# An antibody Fv against a DUF4224 domain-containing protein

The surface this antibody covers is mostly helical, lies near the target's N-terminus, and mixes exposed leucines with lysines. A stretch from later in the chain borders it. The target is a DUF4224 domain-containing protein from Pseudomonadota. All structures and outcomes here are computed predictions, and none comes from an experiment.

Target sequence: MTDAELIALHGGPTKLAKLLGFPDEGAAQRVQNWKKRGIPPAVKVKHPSLFLNLPESSTDGRAQQAQGVAHA

Starting Fv: VH: QVQLQESGGDLVKPGGSLRLSCAASGFTSEYDTDNWVRQAPGKGLEWLSSILLLVGYTNYADSVKGRFTISRDNAKNSLYLQMNSLRAEDTAVYYCARASSPDDDPYAISYWGQGTLVTVSS VL: QSALTQPPSASGSPGQSVTISCTGTSSGVVDIDFVSWYQQHPGKAPKLMIYEVSKRPSGVPDRFSGSKSGNTASLTVSGLQAEDEADYFCSSGGVYRIHVFGGGTKLTVL

Here is the predicted structure of the unmutated complex.
């Protein structure tokens, strides 16, 4: 998934800004700007369950497990 | 304006399978999801599954995970629910529904079909 | 058990106000800041009445209002009318596009 697609998965800029705990003023615009610039790596590392370690869908579970566990 | 119409509800025996369809028309946005929601007779609403229109990411309620599969044909603008291993407790009216909000609330389900009845009985 | 709890019934007389509550569980599965309310008449599909806690879609009368306090969202129906007699469901979403509905409240107009 691209960073813009991850933002859409999490409900768009307003919803994602709230999930990240950003103050209301300017928070949605900050996330909106990431659609072009990308999500900052530091934000992704702070929130791995949102951006790095997504749950597999029930239809893709086995294929994702075989590929996603290369090195712990 | 978005319009949704379900079809394919029927009487089936326990352990059987059924495929529901939902014909959609109207505009979509990058944050929209299509959803299946059911309502057993005289009971409340139960969300079953969603699909994110942008990328096809799917999710399921635990009650149907592994038995039901949501899918979408973007060329036909159609949503599907494949239901396998049906049980009596799956008896319900099934709605297709689109979460699409004019003001960036992606969880607001603004559009609902009329519902289609699935009865699971011996 | 649902992550959103509603009273099973509420009632009021014509012209009065009625408030229906929707309380999230401490599990944090749902985001009370994105609560929606749906009205359902018998045999009909649900209709969105309130979204994002307090916003009304076009065509919904302003006597329907929403608010929240702490982990509880509220739907208030003022100037109660006979056609307001229906079932009311709150709903919210969680991460990965899940949705949760409350158990529903049957509103009776006396």
């Amino acid at each position: 998934m691209t960073d813009a697609e991850l933002i859409a998965l999490h409900g768009g800029p307003t919803k994602l800004a709230k999930l990240l705990g950003f103050p209301d003023e300017g928070a949605a615009q900050r996330v909106q700007n990431w659609k072009k610039r990308g999500i900052p790596p530091a934000v992704k590392v702070k929130h791995p369950s949102l951006f790095l370690n997504l749950p597999e869908s029930s239809t893709d579970g086995r294929a994702q497990q075989a590929q996603g566990v290369a090195h712990a | 304006q978005v319009q949704l119409q379900e079809s394919g509800g029927d009487l089936v025996k326990p352990g059987g399978s059924l495929r529901l369809s939902c014909a959609a028309s109207g505009f979509t946005s990058e944050y929209d999801t299509d959803n299946w929601v059911r309502q057993a007779p005289g009971k409340g609403l139960e969300w079953l599954s969603s699909i994110l229109l942008l990328v096809g990411y799917t999710n399921y309620a635990d009650s149907v995970k592994g038995r039901f599969t949501i899918s979408r044909d973007n060329a036909k603008n159609s949503l599907y629910l494949q239901m396998n291993s049906l049980r009596a407790e799956d008896t319900a009216v099934y709605y297709c529904a689109r979460a699409s909000s004019p003001d960036d609330d992606p969880y607001a389900i603004s559009y609902w079909g009329q519902g289609t009845l699935v009865t699971v009985s011996s | 058990q649902s992550a959103l709890t509603q009273p099973p019934s509420a009632s009021g007389s014509p012209g009065q106000s009625v408030t229906i509550s929707c309380t999230g569980t401490s599990s944090g599965v749902v985001d009370i800041d994105f609560v929606s309310w749906y009205q359902q008449h018998p045999g009909k599909a649900p209709k969105l009445m309130i979204y994002e806690v307090s916003k009304r879609p076009s065509g919904v009368p302003d006597r329907f209002s929403g608010s929240k306090s702490g982990n509880t969202a509220s739907l208030t129906v003022s100037g109660l009318q006979a056609e307001d007699e229906a079932d009311y469901f709150c709903s919210s979403g969680g991460v990965y596009r899940i949705h949760v509905f409350g158990g529903g409240t049957k509103l009776t107009v006396l």

Binder residues carry H: for the heavy chain or L: for the light chain, and target residues have no prefix. Numbering runs sequentially along each chain and follows no antibody scheme.

At the start, H:Leu52, H:Tyr57 and L:Arg97 gather around Leu9, and L:Val95 rests against Leu19 and Leu50. Salt bridges join L:Asp31 to Lys15, L:Asp33 to Lys18, and H:Glu30 to Lys35. Each round mutates the running best and is compared with it.

## CDR-L3 and its neighbours around Leu9 and His10

Round 1 combines H:Leu52Phe, H:Thr58Ile, L:Tyr96Ser and L:Ile98Arg, and ranks far worse. No reliable complex emerges. Serine lacks the ring that L:Tyr96 lays against His10 and Pro55, but the loss cannot be assigned to any one mutation.

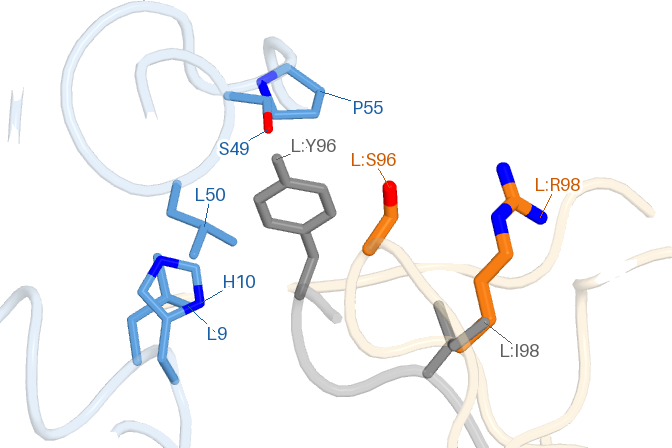
L:Tyr96Ser and L:Ile98Arg are overlaid on the earlier pose near His10 and Pro55, with old side chains gray, new ones orange and target residues blue. Each close-up shows one of several predicted models, with close polar atoms joined by dashes; the text follows the consensus of the predictions, so the two can differ.

In round 2, L:Tyr96Arg alone reduces predicted binding. Arginine keeps tyrosine's hydrogen bond to the Ser49 backbone and its contact with Pro55, while trading His10 for Leu9 and Leu54. The binder shifts, and Lys15 loses H:Tyr107 and swaps its salt bridge from L:Asp31 to L:Glu52. The cost may lie in this wider rearrangement.

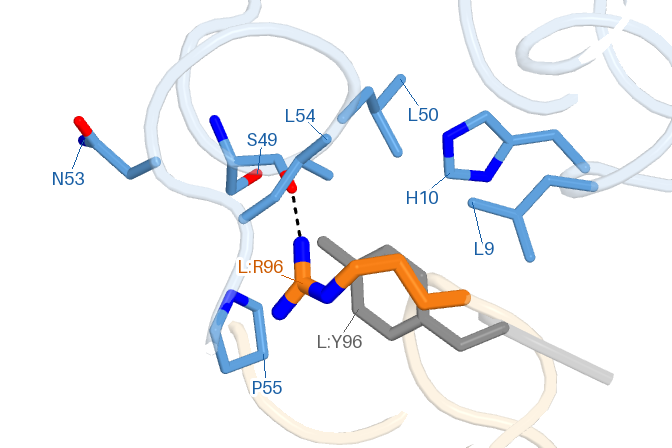
L:Tyr96Arg is shown with Leu9, His10, Ser49, Leu54 and Pro55.

Round 3 tries H:Tyr31Arg, H:Leu52Ala, L:Gly93Leu and L:Tyr96Asn, a set predicted to be very harmful. The variant has no dependable placement. It gives up side chains that cover Ala8, Leu9 and His10, and adds bulk near Lys15, so several causes are plausible.

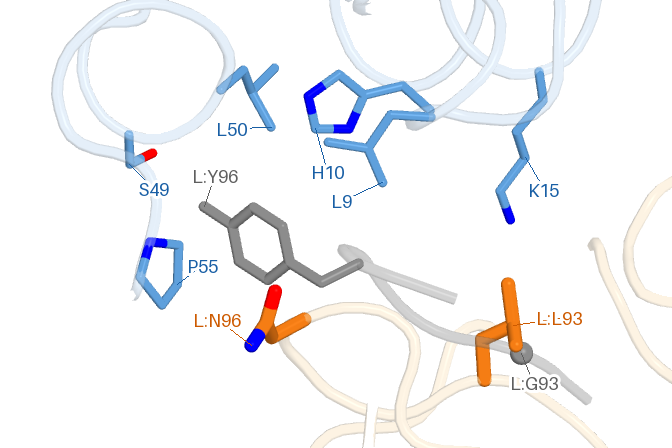
L:Tyr96Asn and L:Gly93Leu are superimposed on the earlier pose beside His10, Lys15 and Pro55.

## The heavy-chain loops and the lysine edge

H:Pro102Glu, in round 4, ranks worse. Neither side chain makes lasting contact from this CDR-H3 position, so contacts do not explain the result. Proline restricts the backbone, and replacing it may alter the loop's shape, which would fit the shifted pose.

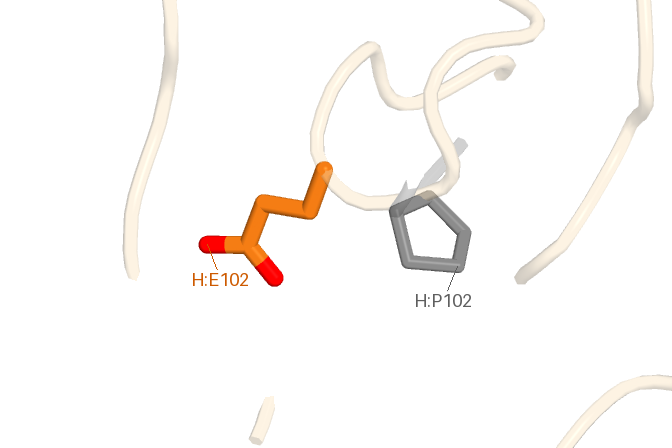
H:Pro102Glu is shown with the old binder laid onto the new pose and no target residue near enough to draw.

Round 5 introduces H:Val55Phe in CDR-H2, and predicted binding falls. The ring touches Glu5, as valine does, without finding another partner. Despite some gains elsewhere, the shifted binder loses the L:Asp31 salt bridge to Lys15 and the L:Val95 contact with Leu19. The extra bulk may be displacing it.

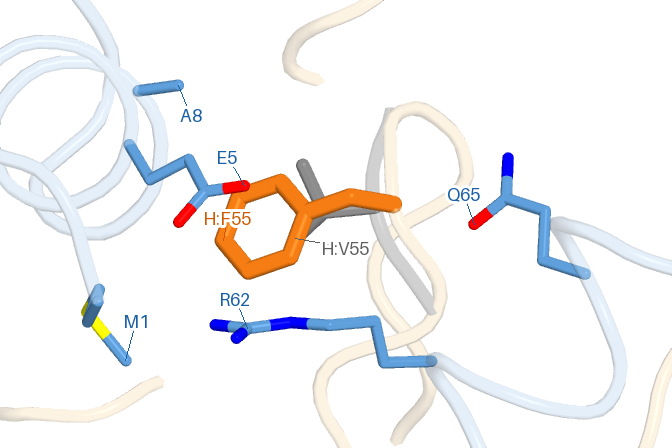
H:Val55Phe appears near Met1, Glu5 and Ala8, with the old binder laid onto the new pose.

Round 6 brings together H:Leu54Asp, L:Asp31Pro, L:Asp33Val and L:Phe34Met, and is predicted to be harmful. The new aspartate loses leucine's contact with Glu5, whose charge it shares. In CDR-L1, the aspartate salt bridges disappear, and methionine touches Lys18 but not Lys15. L:Glu52 picks up Lys15, while L:Lys55 comes close to the like-charged Lys18. Poorer charge matching is a likely contributor.

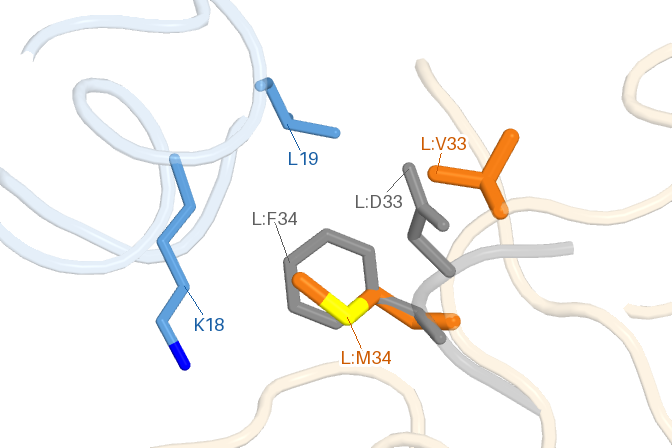
L:Phe34Met and L:Asp33Val are shown by Lys18 and Leu19, with the old binder laid onto the new pose.

With H:Ala108Gln in round 7, the design ranks far worse and its pose becomes uncertain. This CDR-H3 alanine has no persistent target contact to lose. A larger, polar side chain may disturb packing within the antibody.

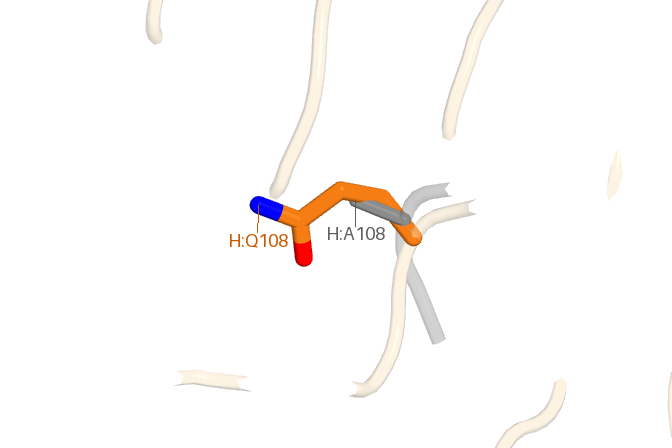
H:Ala108Gln is overlaid on the earlier pose, with no target residue close enough to show.

## Where CDR-H2 meets the light chain

Round 8 makes H:Leu52Ile, H:Tyr57Asn, L:Phe34Tyr and L:Tyr96Arg, and predicted binding drops sharply. The complex cannot be modelled with confidence. Both heavy-chain mutations alter residues covering Leu9, and asparagine offers much less nonpolar surface than tyrosine, though its effect is not isolated.

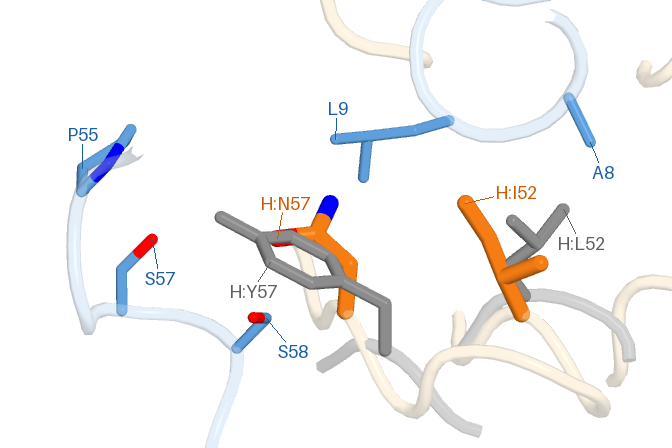
H:Tyr57Asn and H:Leu52Ile are shown with Ala8, Leu9, Pro55 and Ser57.

Round 9 combines H:Leu52Phe, H:Thr58Ile, L:Asp31Leu and L:Tyr96Arg, and ranks better. H:Phe52 extends leucine's contact with Leu9 to Ala8. H:Ile58 forms a backbone hydrogen bond to Ser57, which threonine only grazes. L:Leu31 gives up a salt bridge but lies against both Lys15 and Leu19, while L:Arg96 keeps Pro55 and makes a backbone hydrogen bond to His10. As the pose shifts, H:Glu30 releases Lys35 and H:Tyr31 leaves Gly12 and Pro13.

Broader nonpolar coverage may outweigh the lost charge pairs. No single mutation earns the credit, and all but L:Asp31Leu have already appeared in variants that rank worse. The whole set is carried forward as the running best.

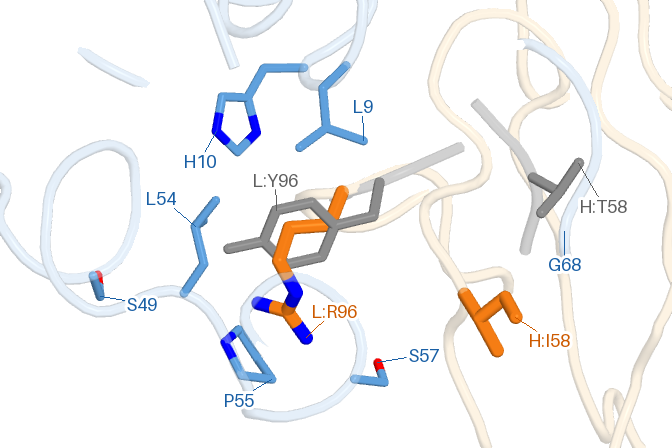
L:Tyr96Arg and H:Thr58Ile are shown with Leu9, His10, Pro55 and Ser57.

In round 10, L:Arg96Gly leaves predicted binding essentially unchanged. The position loses its contacts with His10 and Pro55, and the binder resettles. L:Glu52 replaces L:Asp33 at Lys18, and L:Phe34 replaces L:Val95 at Leu19. Such exchanges may make the side chain dispensable here. The running best keeps arginine.

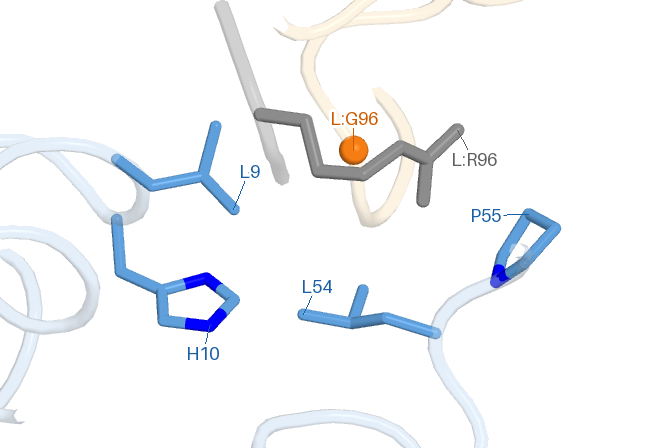
L:Arg96Gly is shown beside Leu9, His10, Leu54 and Pro55.

## The CDR3 loops along the helical face

Round 11 tests H:Asp105Glu, H:Tyr107Lys, L:Leu31Phe and L:Arg96Asn, and ranks much worse. H:Glu105 only skims Gly11 through Thr14, and H:Lys107 loses tyrosine's contact with Lys15, perhaps through charge repulsion. L:Phe31 keeps Lys15 but misses Leu19, while L:Asn96 hydrogen-bonds to His10 but leaves Pro55. L:Val95 also loses Leu50, so nonpolar coverage thins at both leucines.

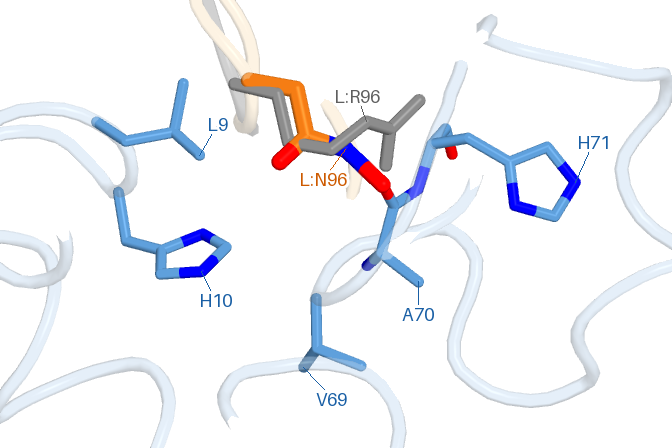
L:Arg96Asn appears near Leu9 and His10, with the old binder laid onto the new pose.

For round 12, H:Tyr107Thr, L:Phe34Leu, L:Gly93Ala and L:Arg96Ile together reduce predicted binding greatly. H:Thr107 still touches Lys15, whereas L:Ala93 loses glycine's faint contact with it. L:Ile96 exchanges His10 and Pro55 for Leu9. L:Leu34 no longer reaches Lys18, and L:Asp33 loses its salt bridge there too. Releasing Lys18 may account for part of the loss.

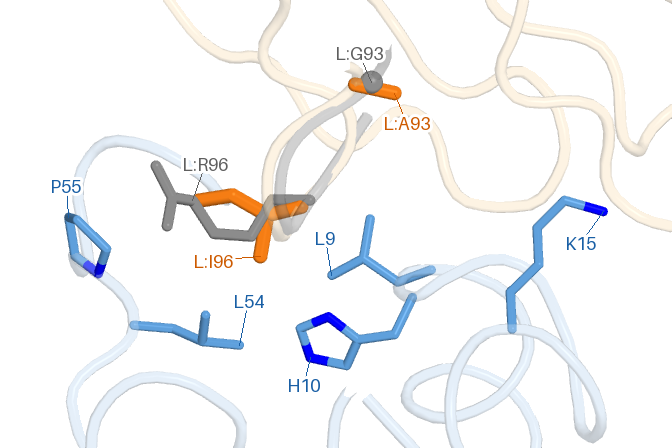
L:Arg96Ile and L:Gly93Ala are shown with Leu9, His10, Lys15 and Pro55.

Round 13, with H:Glu30Trp, H:Gly56Ala, H:Pro102Ile and L:Arg96Met, ranks far worse. Tryptophan gains contact with Val69 and Ala70, and alanine brushes Ser57, Thr59 and Arg62. Methionine drops the backbone hydrogen bond but nestles among His10, Leu50, Leu54 and Pro55. These contacts do not explain so large a loss. H:Ile102 stays off the target, and removing the proline is a possible cause, as in round 4.

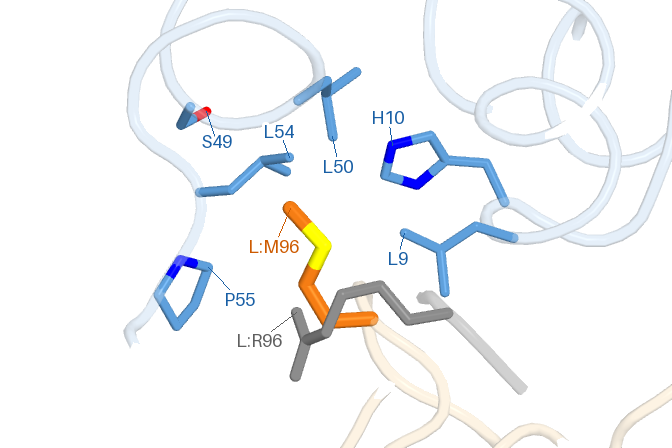
L:Arg96Met is shown among His10, Leu50, Leu54 and Pro55.

The single mutation of round 14, L:Arg97Asn, is predicted to be severely harmful. No credible pose remains. In the running best, this CDR-L3 arginine lies along Leu9 and hydrogen-bonds to the backbones of Ala8 and Leu9. Asparagine can also donate hydrogen bonds, but is probably too short to reach.

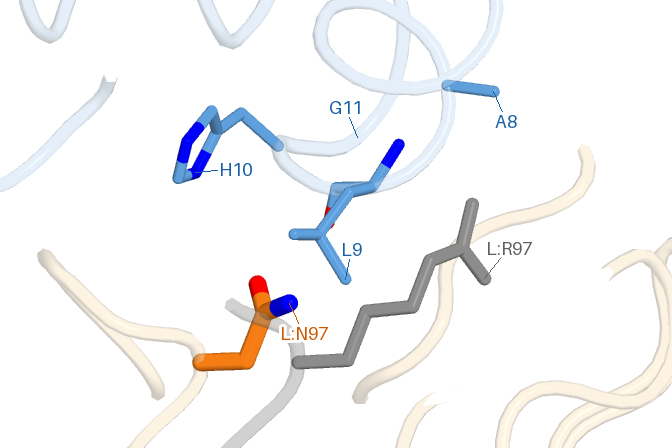
L:Arg97Asn is overlaid on the earlier pose next to Ala8, Leu9, His10 and Gly11.

Round 15 makes H:Tyr107Thr by itself, and predicted binding improves. Threonine gives up the ring's contact with Lys15. In the adjusted pose, H:Asp105 settles against Gly11 and Gly12, and L:Gly94 gains a backbone hydrogen bond to Lys15. H:Pro106 leaves Gly11, and L:Arg97 loses its hydrogen bond to Leu9 but keeps the one to Ala8. A smaller, uncharged side chain may let the neighbouring loops fit better. This becomes the running best, and suggests that the loss in round 12 depends on the accompanying mutations.

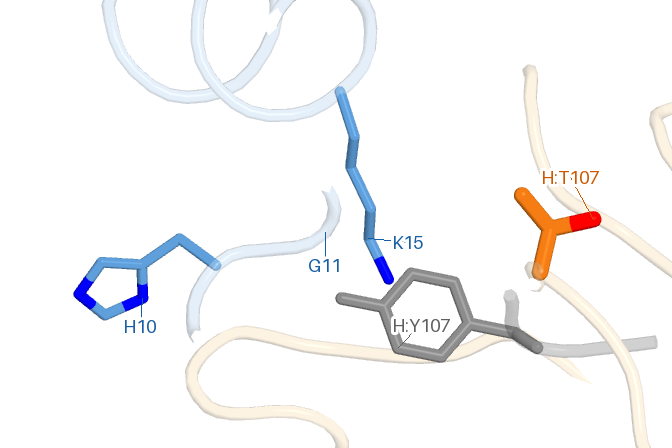
H:Tyr107Thr is shown with His10, Gly11 and Lys15.

## CDR-H2 and the light-chain loops

In round 16, H:Tyr57Ser, L:Gly93Lys, L:Gly94Met and L:Arg96Ile rank far worse as a group. The pose is too uncertain to read. Serine removes a tyrosine that now touches Leu9 and Leu54 and hydrogen-bonds to the Pro55 backbone. Replacing the glycines also puts bulk and positive charge near Lys15. Either change could contribute.

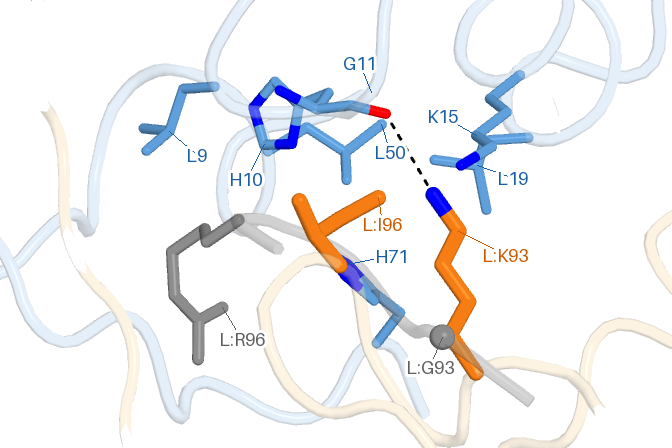
L:Arg96Ile and L:Gly93Lys are shown with Leu9, His10, Lys15 and Leu19.

Round 17 applies H:Gly56Gln, H:Ile58Leu, L:Leu31His and L:Gly94Gln, and predicted binding is reduced. H:Gln56 and H:Leu58 gain Thr59, the leucine makes a backbone hydrogen bond to Ser57, and histidine keeps the Leu19 contact. However, L:Gln94 loses glycine's hydrogen bond to Lys15, H:Tyr57 leaves Leu54, and H:Asp105 leaves Gly12. Gains at the rim apparently fail to offset these losses.

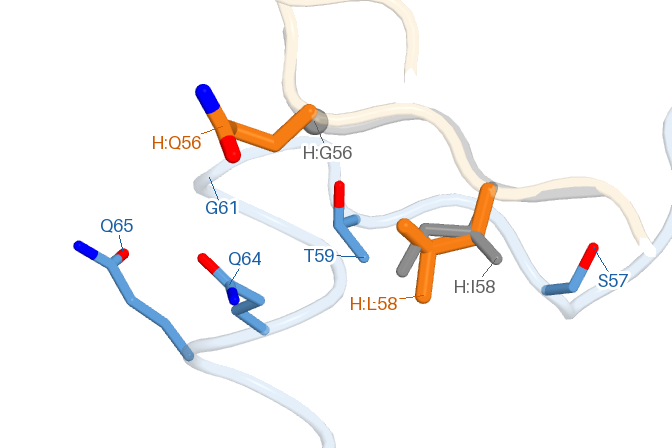
H:Ile58Leu and H:Gly56Gln are shown near Ser57, Thr59 and Gln64.

## What the target asks of a binder

The best design overall comes from round 15 and carries H:Leu52Phe, H:Thr58Ile, H:Tyr107Thr, L:Asp31Leu and L:Tyr96Arg. It ranks far better than the start, and its predicted interface is moderately confident.

Final Fv: VH: QVQLQESGGDLVKPGGSLRLSCAASGFTSEYDTDNWVRQAPGKGLEWLSSIFLLVGYINYADSVKGRFTISRDNAKNSLYLQMNSLRAEDTAVYYCARASSPDDDPTAISYWGQGTLVTVSS VL: QSALTQPPSASGSPGQSVTISCTGTSSGVVLIDFVSWYQQHPGKAPKLMIYEVSKRPSGVPDRFSGSKSGNTASLTVSGLQAEDEADYFCSSGGVRRIHVFGGGTKLTVL

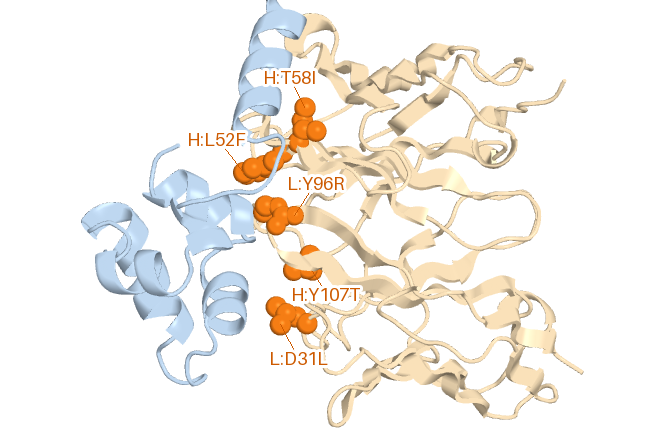
The final complex shows the target in pale blue, the binder in pale orange, and side chains changed from the start as orange spheres.

The predictions favor aromatic cover over Ala8 and Leu9, supplied by H:Tyr31, H:Phe52 and H:Tyr57, together with the long, hydrogen-bonding L:Arg97. They favor aliphatic partners for Leu19 and Leu50, here L:Leu31 and L:Val95, and an acid and a ring beside Lys18, here L:Asp33 and L:Phe34. Near Lys15 they favor a small, uncharged H:Thr107 and glycines at L:93 and L:94. L:96 contacts the target, yet can lose its side chain at little predicted cost.

The clearest changes to avoid, each tested alone, are shortening L:Arg97, enlarging H:Val55 or H:Ala108, and replacing H:Pro102. Preferences at the other positions, H:107 and L:96 aside, rest on modelled contacts and grouped mutations, and are less certain.